Interviewer: An arginine juts from a helix, flanked by lysines, on our target, the fertility inhibition FinO-like protein from Cyanobacteriota.

The target reads: MQAKSEITLKFSGELPTATPAANKKVEVSLTDQNGIVFTALINAKSWRKAETNTSEFGDWAGAISGKLGQRTDNGFEVVDAGIQIFQKKAKESKPEEGTAVAEAGAAS

The starting antibody Fv reads: VH: QVQLQQSAAELARPGASVKMSCKASGYKFTILEMHWVKQRPGQGLEWIGYIDIYFDETEYNQNFKDKTTLTADKSSSTAYMQLNSLTSEDSAVYYCARGSADEVLDYWGQGTLVTVSA VL: DIVLTQSPASLAVSLGQRATISCRASESLSDSDGNKLNWFQQTPGQPPKLLIYGASNLQSGVPARFSGSGSGTDFSLNIHPMEEDDTAMYFCQQSLKTPLTFGGGTKLEIK

The two are predicted to dock like this:
């Protein structure tokens, strides 16, 4: 039996480190809470949309998702990777839901 | 708010060069393209080219390749266009326009008028 | 280069009526991401202003009386109801291939 490995890397506050790469791609790097470094190639168009959204939204949360790829020295590649930026809604005035559950829980 | 502020009108003689600026604010200058468009009085709009600041690439309309040079200064969020070997045909308003992530010219500067006269 | 042919060159429309401007491309403007045809408005002394992108998507801040339609080589801009502020030049523009090209423009006036 072979397991399917999918990964979602959540972040907020600032975008991951990014550098231009070949073929109109952007290489993005994230380190998780365990010190594991994930690298992904994101289409430049998707990256530019993410950059634009973070500069134009107020509060936001982000995610990079894809399939777990090859091991690297300090972690893994993420293949078929995409990025999304979500605009956070105004805080609800509801005290009984006193903790916002897990909308953007990953540290970046 | 996204804003593109262009430099003042230029008056030049034939054969001279002018260099105009387009200062961007309200977005991250380095992640998008800056395009340039020419409009002569009573004429339509003509695309000159762009500079892709993120990938450090330029592309020119063939009609302008020997006429123009596009540059940018990341630290001042300013794009520049230089016009060389001016003739009366270069008298026009020149616009900078931001290329969005969807490659659409969504925000424009107010234009820089260039007048070439002897 | 992709040639865009607008029609009519000039159009006069009564307040409250419908104005329709056509743009025909010399080759298809469609790819896997949609139709790469945009519409701009320009009033005298002002830069062009984006109205419609991707043939039919309304730019933020543009009134809903503006709409776009079409695909392939044939596109239209509709304005209904016609308002006094809509007196301007209108340009179609393709973003499928460089060099980016514009239509010759349509002058729209109140009748």
């Amino acid at each position: 039996m072979q397991a399917k490995s999918e990964i979602t890397l959540k972040f907020s506050g600032e975008l991951p480190t990014a550098t231009p790469a070949a073929n109109k791609k952007v290489e993005v790097s994230l380190t998780d809470q365990n010190g594991i470094v994930f690298t992904a190639l994101i289409n430049a168009k998707s990256w530019r949309k993410a950059e634009t959204n973070t500069s134009e939204f107020g509060d936001w949360a982000g995610a990079i998702s894809g399939k777990l790829g090859q091991r690297t020295d300090n972690g893994f590649e993420v293949v078929d990777a995409g990025i999304q930026i979500f605009q956070k809604k105004a805080k609800e005035s509801k005290p009984e839901e006193g903790t916002a559950v897990a909308e953007a829980g990953a540290a970046s | 708010q996204v804003q593109l502020q262009q430099s003042a009108a230029e008056l030049a003689r034939p054969g001279a060069s002018v260099k105009m600026s387009c200062k961007a604010s309200g977005y991250k200058f380095t992640i998008l393209e800056m395009h340039w468009v020419k409009q002569r009085p009573g004429q339509g709009l003509e695309w000159i080219g762009y500079i892709d600041i993120y990938f450090d690439e330029t592309e020119y309309n063939q009609n302008f390749k020997d006429k123009t040079t596009l540059t940018a200064d990341k630290s001042s969020s300013t794009a520049y266009m230089q016009l060389n070997s001016l003739t009366s045909e270069d008298s026009a308003v020149y616009y900078c326009a931001r290329g969005s992530a969807d490659e659409v010219l969504d925000y424009w500067g107010q234009g820089t008028l260039v007048t070439v006269s002897a | 280069d992709i040639v865009l042919t607008q029609s009519p060159a000039s159009l006069a429309v009564s307040l409250g009526q419908r104005a329709t401007i056509s743009c025909r491309a010399s080759e298809s403007l469609s790819d896997s991401d949609g139709n790469k045809l945009n519409w701009f408005q320009q009033t005298p002394g002002q830069p062009p202003k984006l109205l419609i992108y991707g043939a039919s998507n309304l730019q933020s801040g543009v009134p809903a009386r503006f709409s776009g339609s079409g695909s392939g080589t044939d596109f239209s801009l509709n304005i209904h109801p016609m308002e006094e502020d809509d007196t301007a030049m209108y340009f179609c523009q393709q973003s499928l291939k460089t060099p980016l090209t514009f239509g010759g423009g349509t002058k729209l006036e109140i009748k």

How do they meet?

Designer: All structures and effects here are computed predictions and may not match real binding. Numbering is sequential along each chain; HC and LC mark the antibody's heavy and light chains, and unprefixed residues are the target's. That arginine, R48, meets HC I31, HC L32, HC D52, HC F55 and HC A101. HC Y54 rests on P20 and V26, while acidic side chains pair with K24, K45 and K49. Each design is compared with its parent, the best so far.

Interviewer: Is it true that HC I31L/LC Q59E leaves binding unaffected?

Designer: No, predicted binding drops sharply. In the parent, HC I31 touches E51 and hydrogen-bonds to R48 through its backbone, while LC Q59 has no steady contact. The new design has no reliable pose, so neither substitution can be singled out.

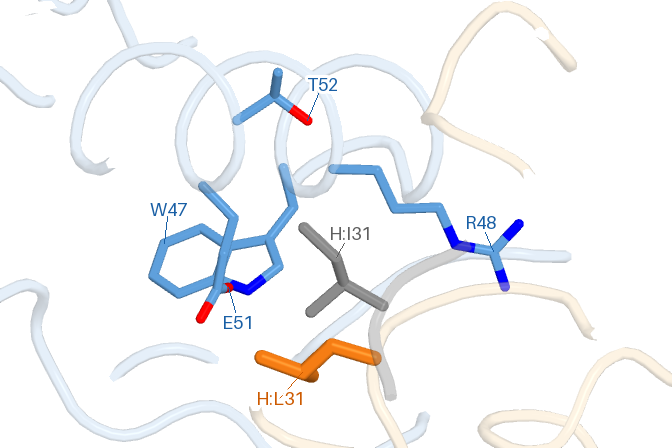
HC I31L near R48 and E51, with the old side chain gray, the new one orange and target residues blue. Here and below, any dashes link polar atoms that lie close in one sampled model; a bond that most other predictions lack is treated as absent in the text.

Interviewer: Does HC F55Y/HC R98K reduce the hold on the target?

Designer: Yes, the modelled hold is far weaker. HC F55 lies against P20, K24, A44 and R48, and HC R98 pairs with E56. An added hydroxyl or a shorter cation might disturb these contacts, but no dependable structure shows which.

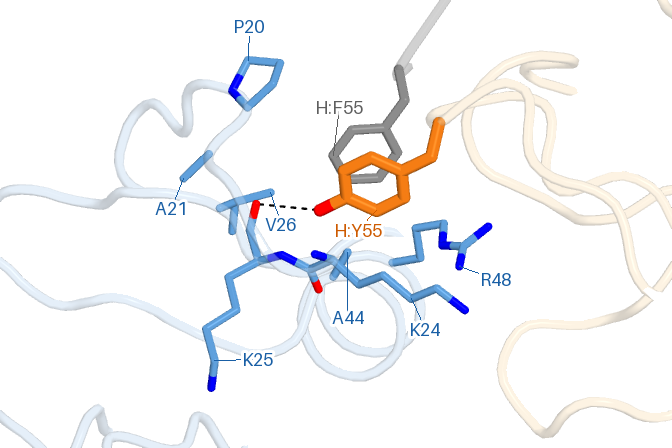
HC F55Y near P20, K24, A44 and R48.

Interviewer: True or false: HC Y54V changes binding very little.

Designer: False; predicted binding deteriorates badly, and the pose becomes uncertain. Short, branched valine probably cannot reach across P20 and V26 as the CDR-H2 tyrosine does.

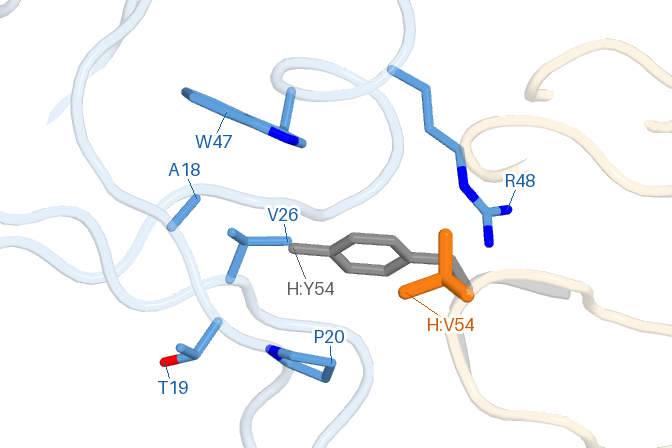
HC Y54V laid onto the parent's pose, near P20 and V26.

Interviewer: How's binding affected by HC L32Y/HC I53S/HC F55L?

Designer: Very negatively, in the prediction, with no convincing pose. HC I53 has no steady contact, but the other two both lean on R48. Reshaping them together may spoil that fit.

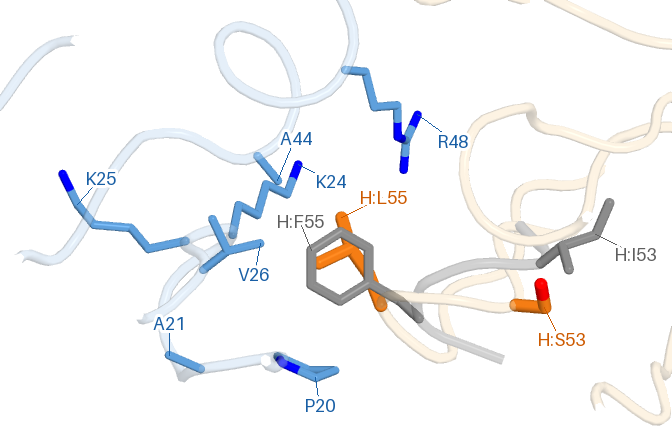
HC F55L and HC I53S, with P20, K24, A44 and R48.

Interviewer: Would HC I31L/HC A101P leave binding unaffected?

Designer: No, expected binding rises, and this becomes the parent. HC L31 keeps the backbone hydrogen bond and E51 contact and now also packs against R48, though HC K28 stops packing against E51. HC P101 touches R48 and K49 as alanine does, perhaps while stiffening CDR-H3. Neither substitution earns the credit alone.

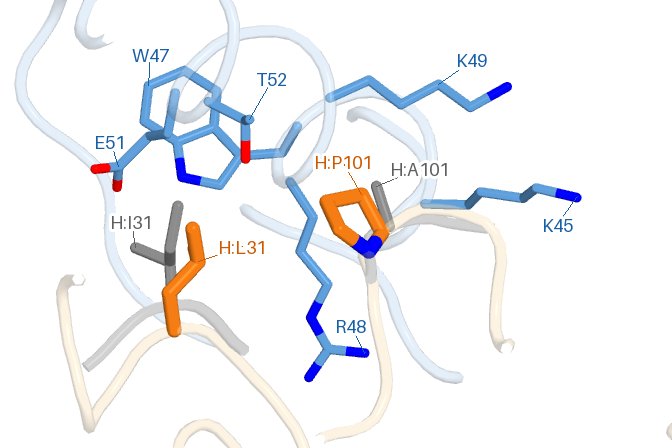
HC I31L/HC A101P near R48, K49 and E51.

Interviewer: Does HC E33K loosen the hold?

Designer: No, the predicted hold is firmer, so the lysine stays. The CDR-H1 glutamate only grazes R48, and lysine puts a like charge near it, which hardly explains a gain. A new salt bridge from HC D102 to K45 suggests an indirect benefit.

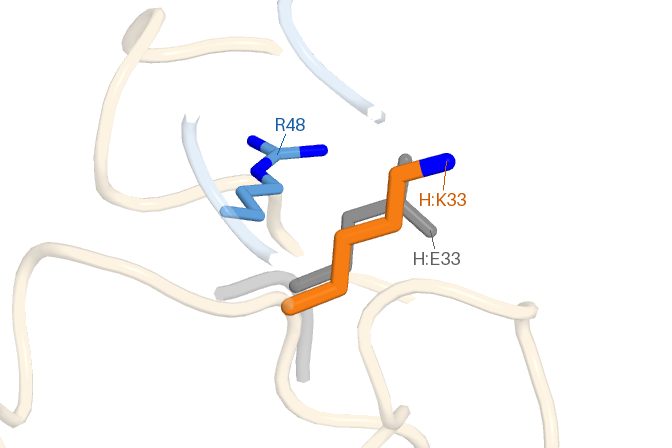
HC E33K beside R48.

Interviewer: True or false: HC P101Q makes little difference.

Designer: False; computed binding falls steeply. Proline sits against R48 and K49, whereas glutamine yields no trustworthy pose. A longer, flexible, polar residue may fit poorly there or relax the loop.

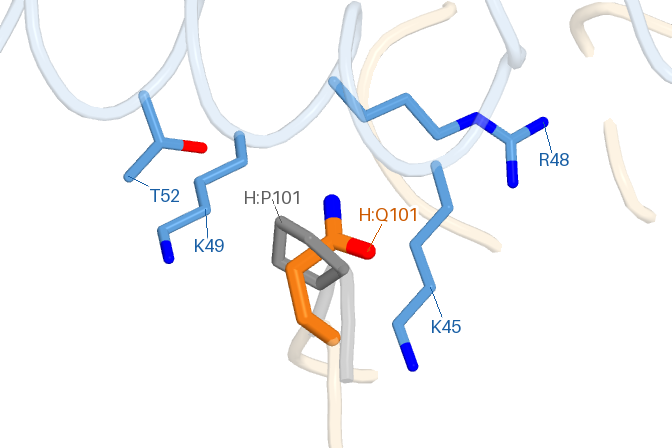
HC P101Q near R48 and K49.

Interviewer: What does HC Y54R/HC F55H do to binding?

Designer: It greatly weakens predicted binding, and the antibody docks differently. The parent's rings cover P20, K24 through V26, and A44. Now HC R54 pairs with E27 and E77 and touches L41, which HC H55 just brushes. The original patch seems to prefer less polar partners.

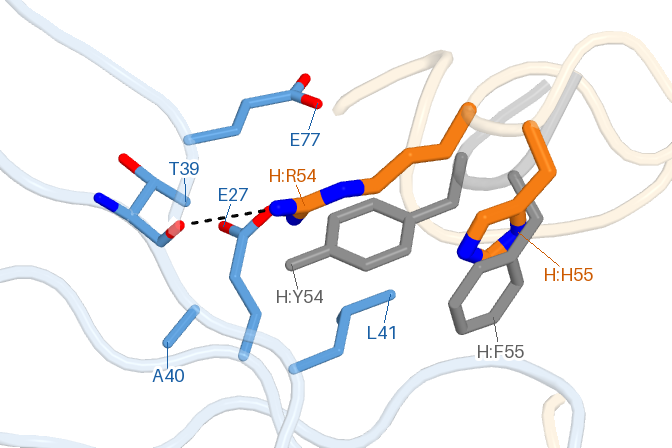
HC Y54R/HC F55H near E27, L41 and E77, with the parent laid onto the new pose.

Interviewer: Is it true that HC L32R/HC K33R/HC F55Y leaves binding as it is?

Designer: No, modelled binding drops heavily, with no settled pose. HC L32 packs against R48 and HC K33 is already near it, so arginines may be repelled. The hydroxyl at HC 55, shared with an earlier losing design, could also contribute.

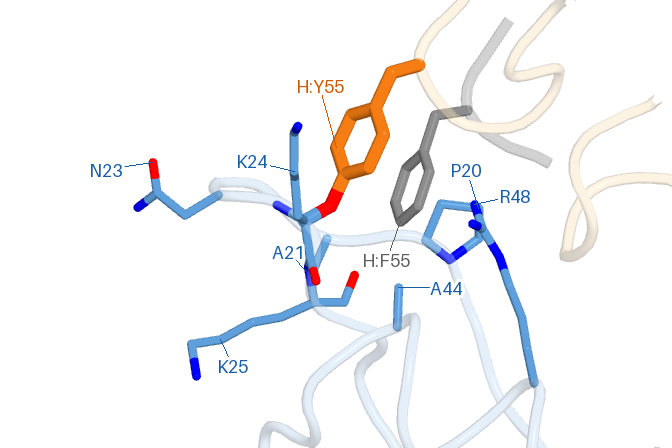
HC F55Y near P20, K24, K25 and A44.

Interviewer: Does HC Y54L reduce the hold?

Designer: No, the expected hold is about the same, and the parent stays. Leucine only skims P20, V26, A44 and R48, while HC K33 gains packing against R48. It reaches farther than valine, which may be enough to stand in for the ring.

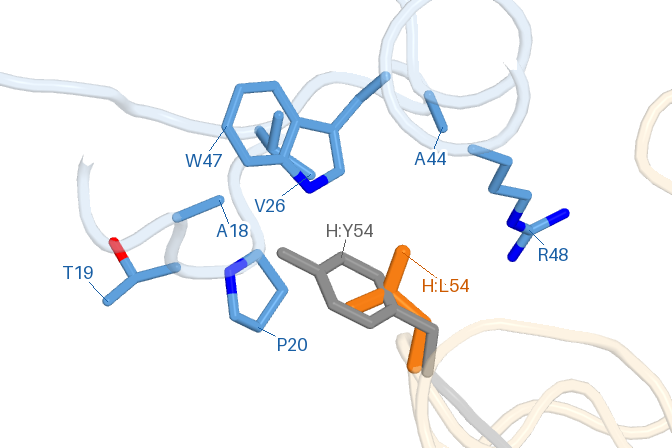
HC Y54L near P20, V26, A44 and R48.

Interviewer: True or false: HC I53L/HC G99L/LC D33E changes binding very little.

Designer: False; predicted binding improves, making this the parent. Neither HC position contacts the target steadily, before or after, and LC E33 keeps the aspartate's salt bridge to K45. Elsewhere, HC P101 reaches T52, and HC E103 packs and pairs with K45 as HC D102 lets that lysine go. HC K33's charge also no longer crowds R48. CDR-H3 may be resettling, though no single substitution can be credited.

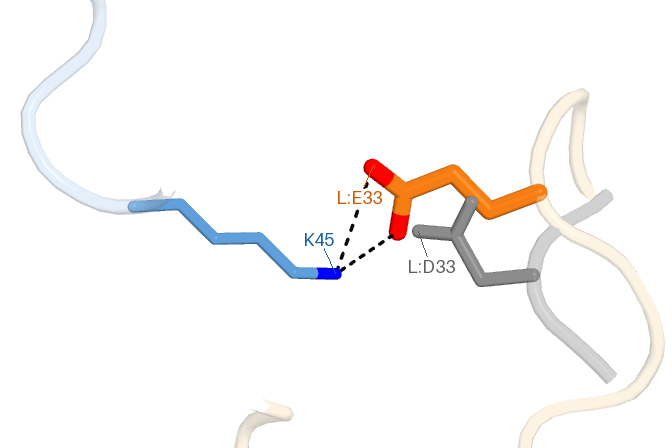
LC D33E beside K45.

Interviewer: How's binding affected by HC Y54N?

Designer: It is predicted to suffer greatly, and no clear pose emerges. Small, polar asparagine is probably a poor replacement for tyrosine over nonpolar P20 and V26.

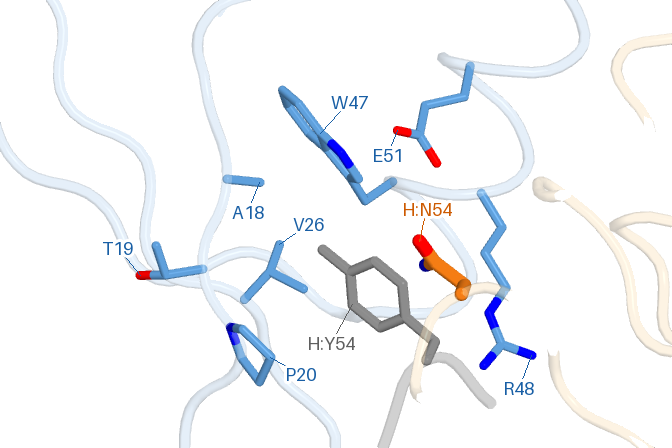
HC Y54N near P20 and V26.

Interviewer: Would binding be unaffected by HC L31V?

Designer: No, computed binding drops sharply. Valine keeps leucine's backbone hydrogen bond and its packing against R48 and E51, so the local contacts don't explain it. HC E103 does lose its salt bridge to K45, which may contribute.

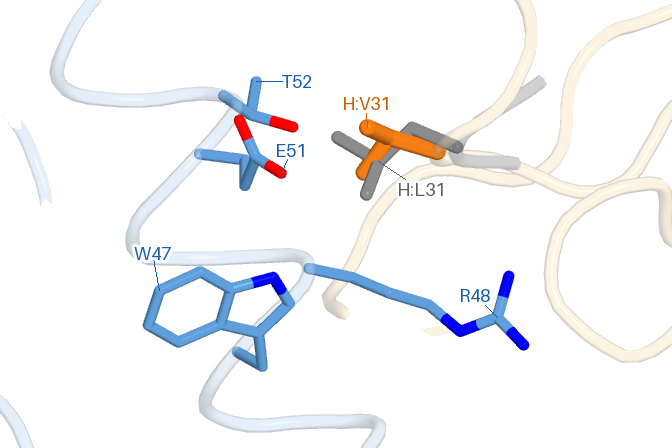
HC L31V near R48 and E51.

Interviewer: Does HC L31H/HC Y54I/HC D102Q weaken the hold?

Designer: Yes, the predicted hold is much reduced, with no reliable pose. This alters the packing at R48, E51, P20 and V26 and removes the charge that pairs with K49. Any of these could matter.

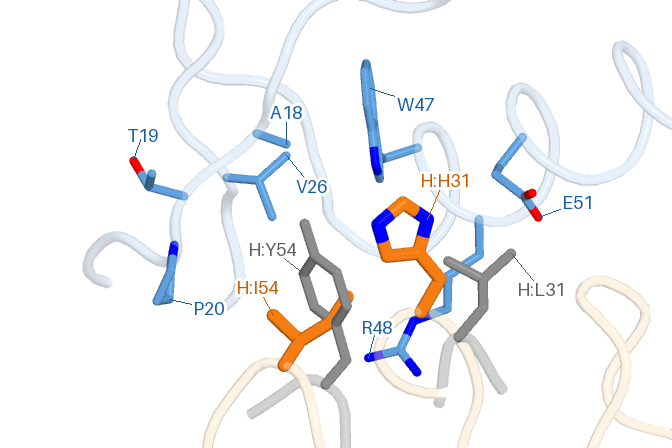
HC L31H and HC Y54I near P20, V26, R48 and E51.

Interviewer: True or false: HC D52Q hardly changes binding.

Designer: False; modelled binding deteriorates severely. Aspartate forms a salt bridge with R48, while glutamine, in a different pose, touches F86 and hydrogen-bonds to the backbone of Q87. That charge likely anchors CDR-H2.

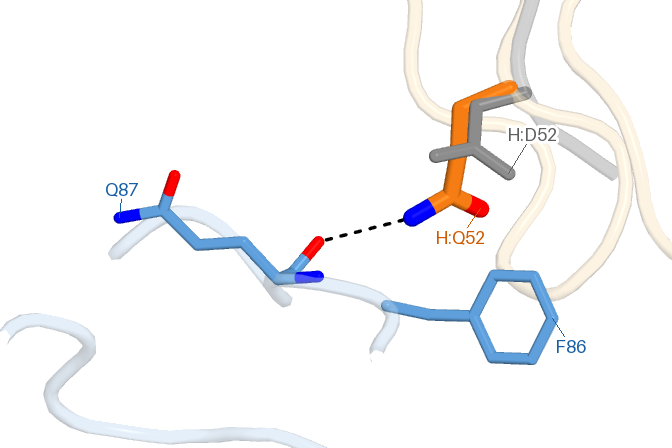
HC D52Q near F86 and Q87, with the parent laid onto the new pose.

Interviewer: How's binding affected by HC Y54M?

Designer: It isn't, really, by prediction, so tyrosine stays. Methionine lies against R48 instead of P20 and V26, apparently a fair trade for a long nonpolar side chain.

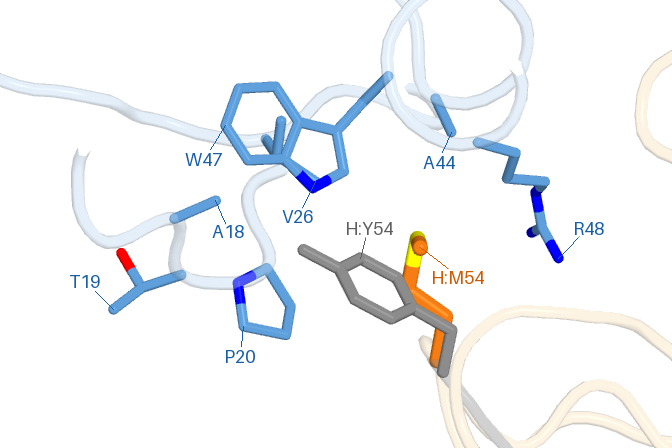
HC Y54M near P20, V26 and R48.

Interviewer: Which design comes out best overall?

Designer: The one carrying HC I31L/HC E33K/HC I53L/HC G99L/HC A101P/LC D33E. Its predicted binding is far better than the starting design's, and its interface is modelled with confidence.

It reads: VH: QVQLQQSAAELARPGASVKMSCKASGYKFTLLKMHWVKQRPGQGLEWIGYIDLYFDETEYNQNFKDKTTLTADKSSSTAYMQLNSLTSEDSAVYYCARLSPDEVLDYWGQGTLVTVSA VL: DIVLTQSPASLAVSLGQRATISCRASESLSDSEGNKLNWFQQTPGQPPKLLIYGASNLQSGVPARFSGSGSGTDFSLNIHPMEEDDTAMYFCQQSLKTPLTFGGGTKLEIK

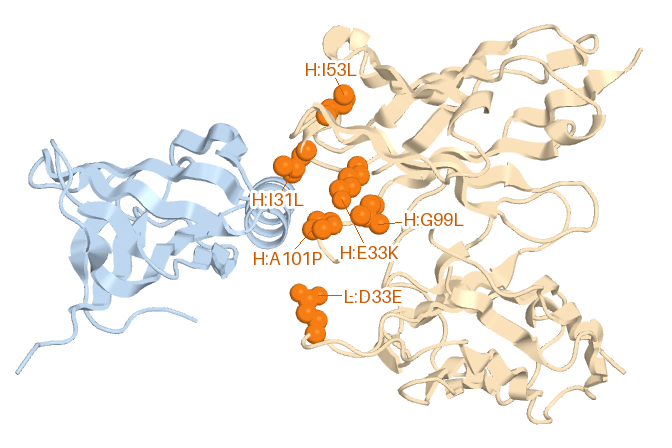
The final complex, with the target pale blue, the antibody pale orange and side chains changed from the start as orange spheres.

Interviewer: What does this target want from a binder?

Designer: The predictions favor surrounding R48 with an acid at HC 52, leucines at HC 31 and HC 32, and proline at HC 101. They also favor acids facing the lysines: HC E57 for K24, HC D102 for K49, and HC E103 and LC E33 for K45. Charge matching has limits, since lysine beats glutamate at HC 33.

Around P20, they favor HC F55 beside a sizeable, mostly nonpolar residue at HC 54, whether tyrosine, leucine or methionine. They disfavor valine or asparagine at HC 54, valine at HC 31, and glutamine at HC 52 or HC 101. Every design replacing HC F55 also fares badly, though always with other substitutions, so keeping that ring is the cautious choice.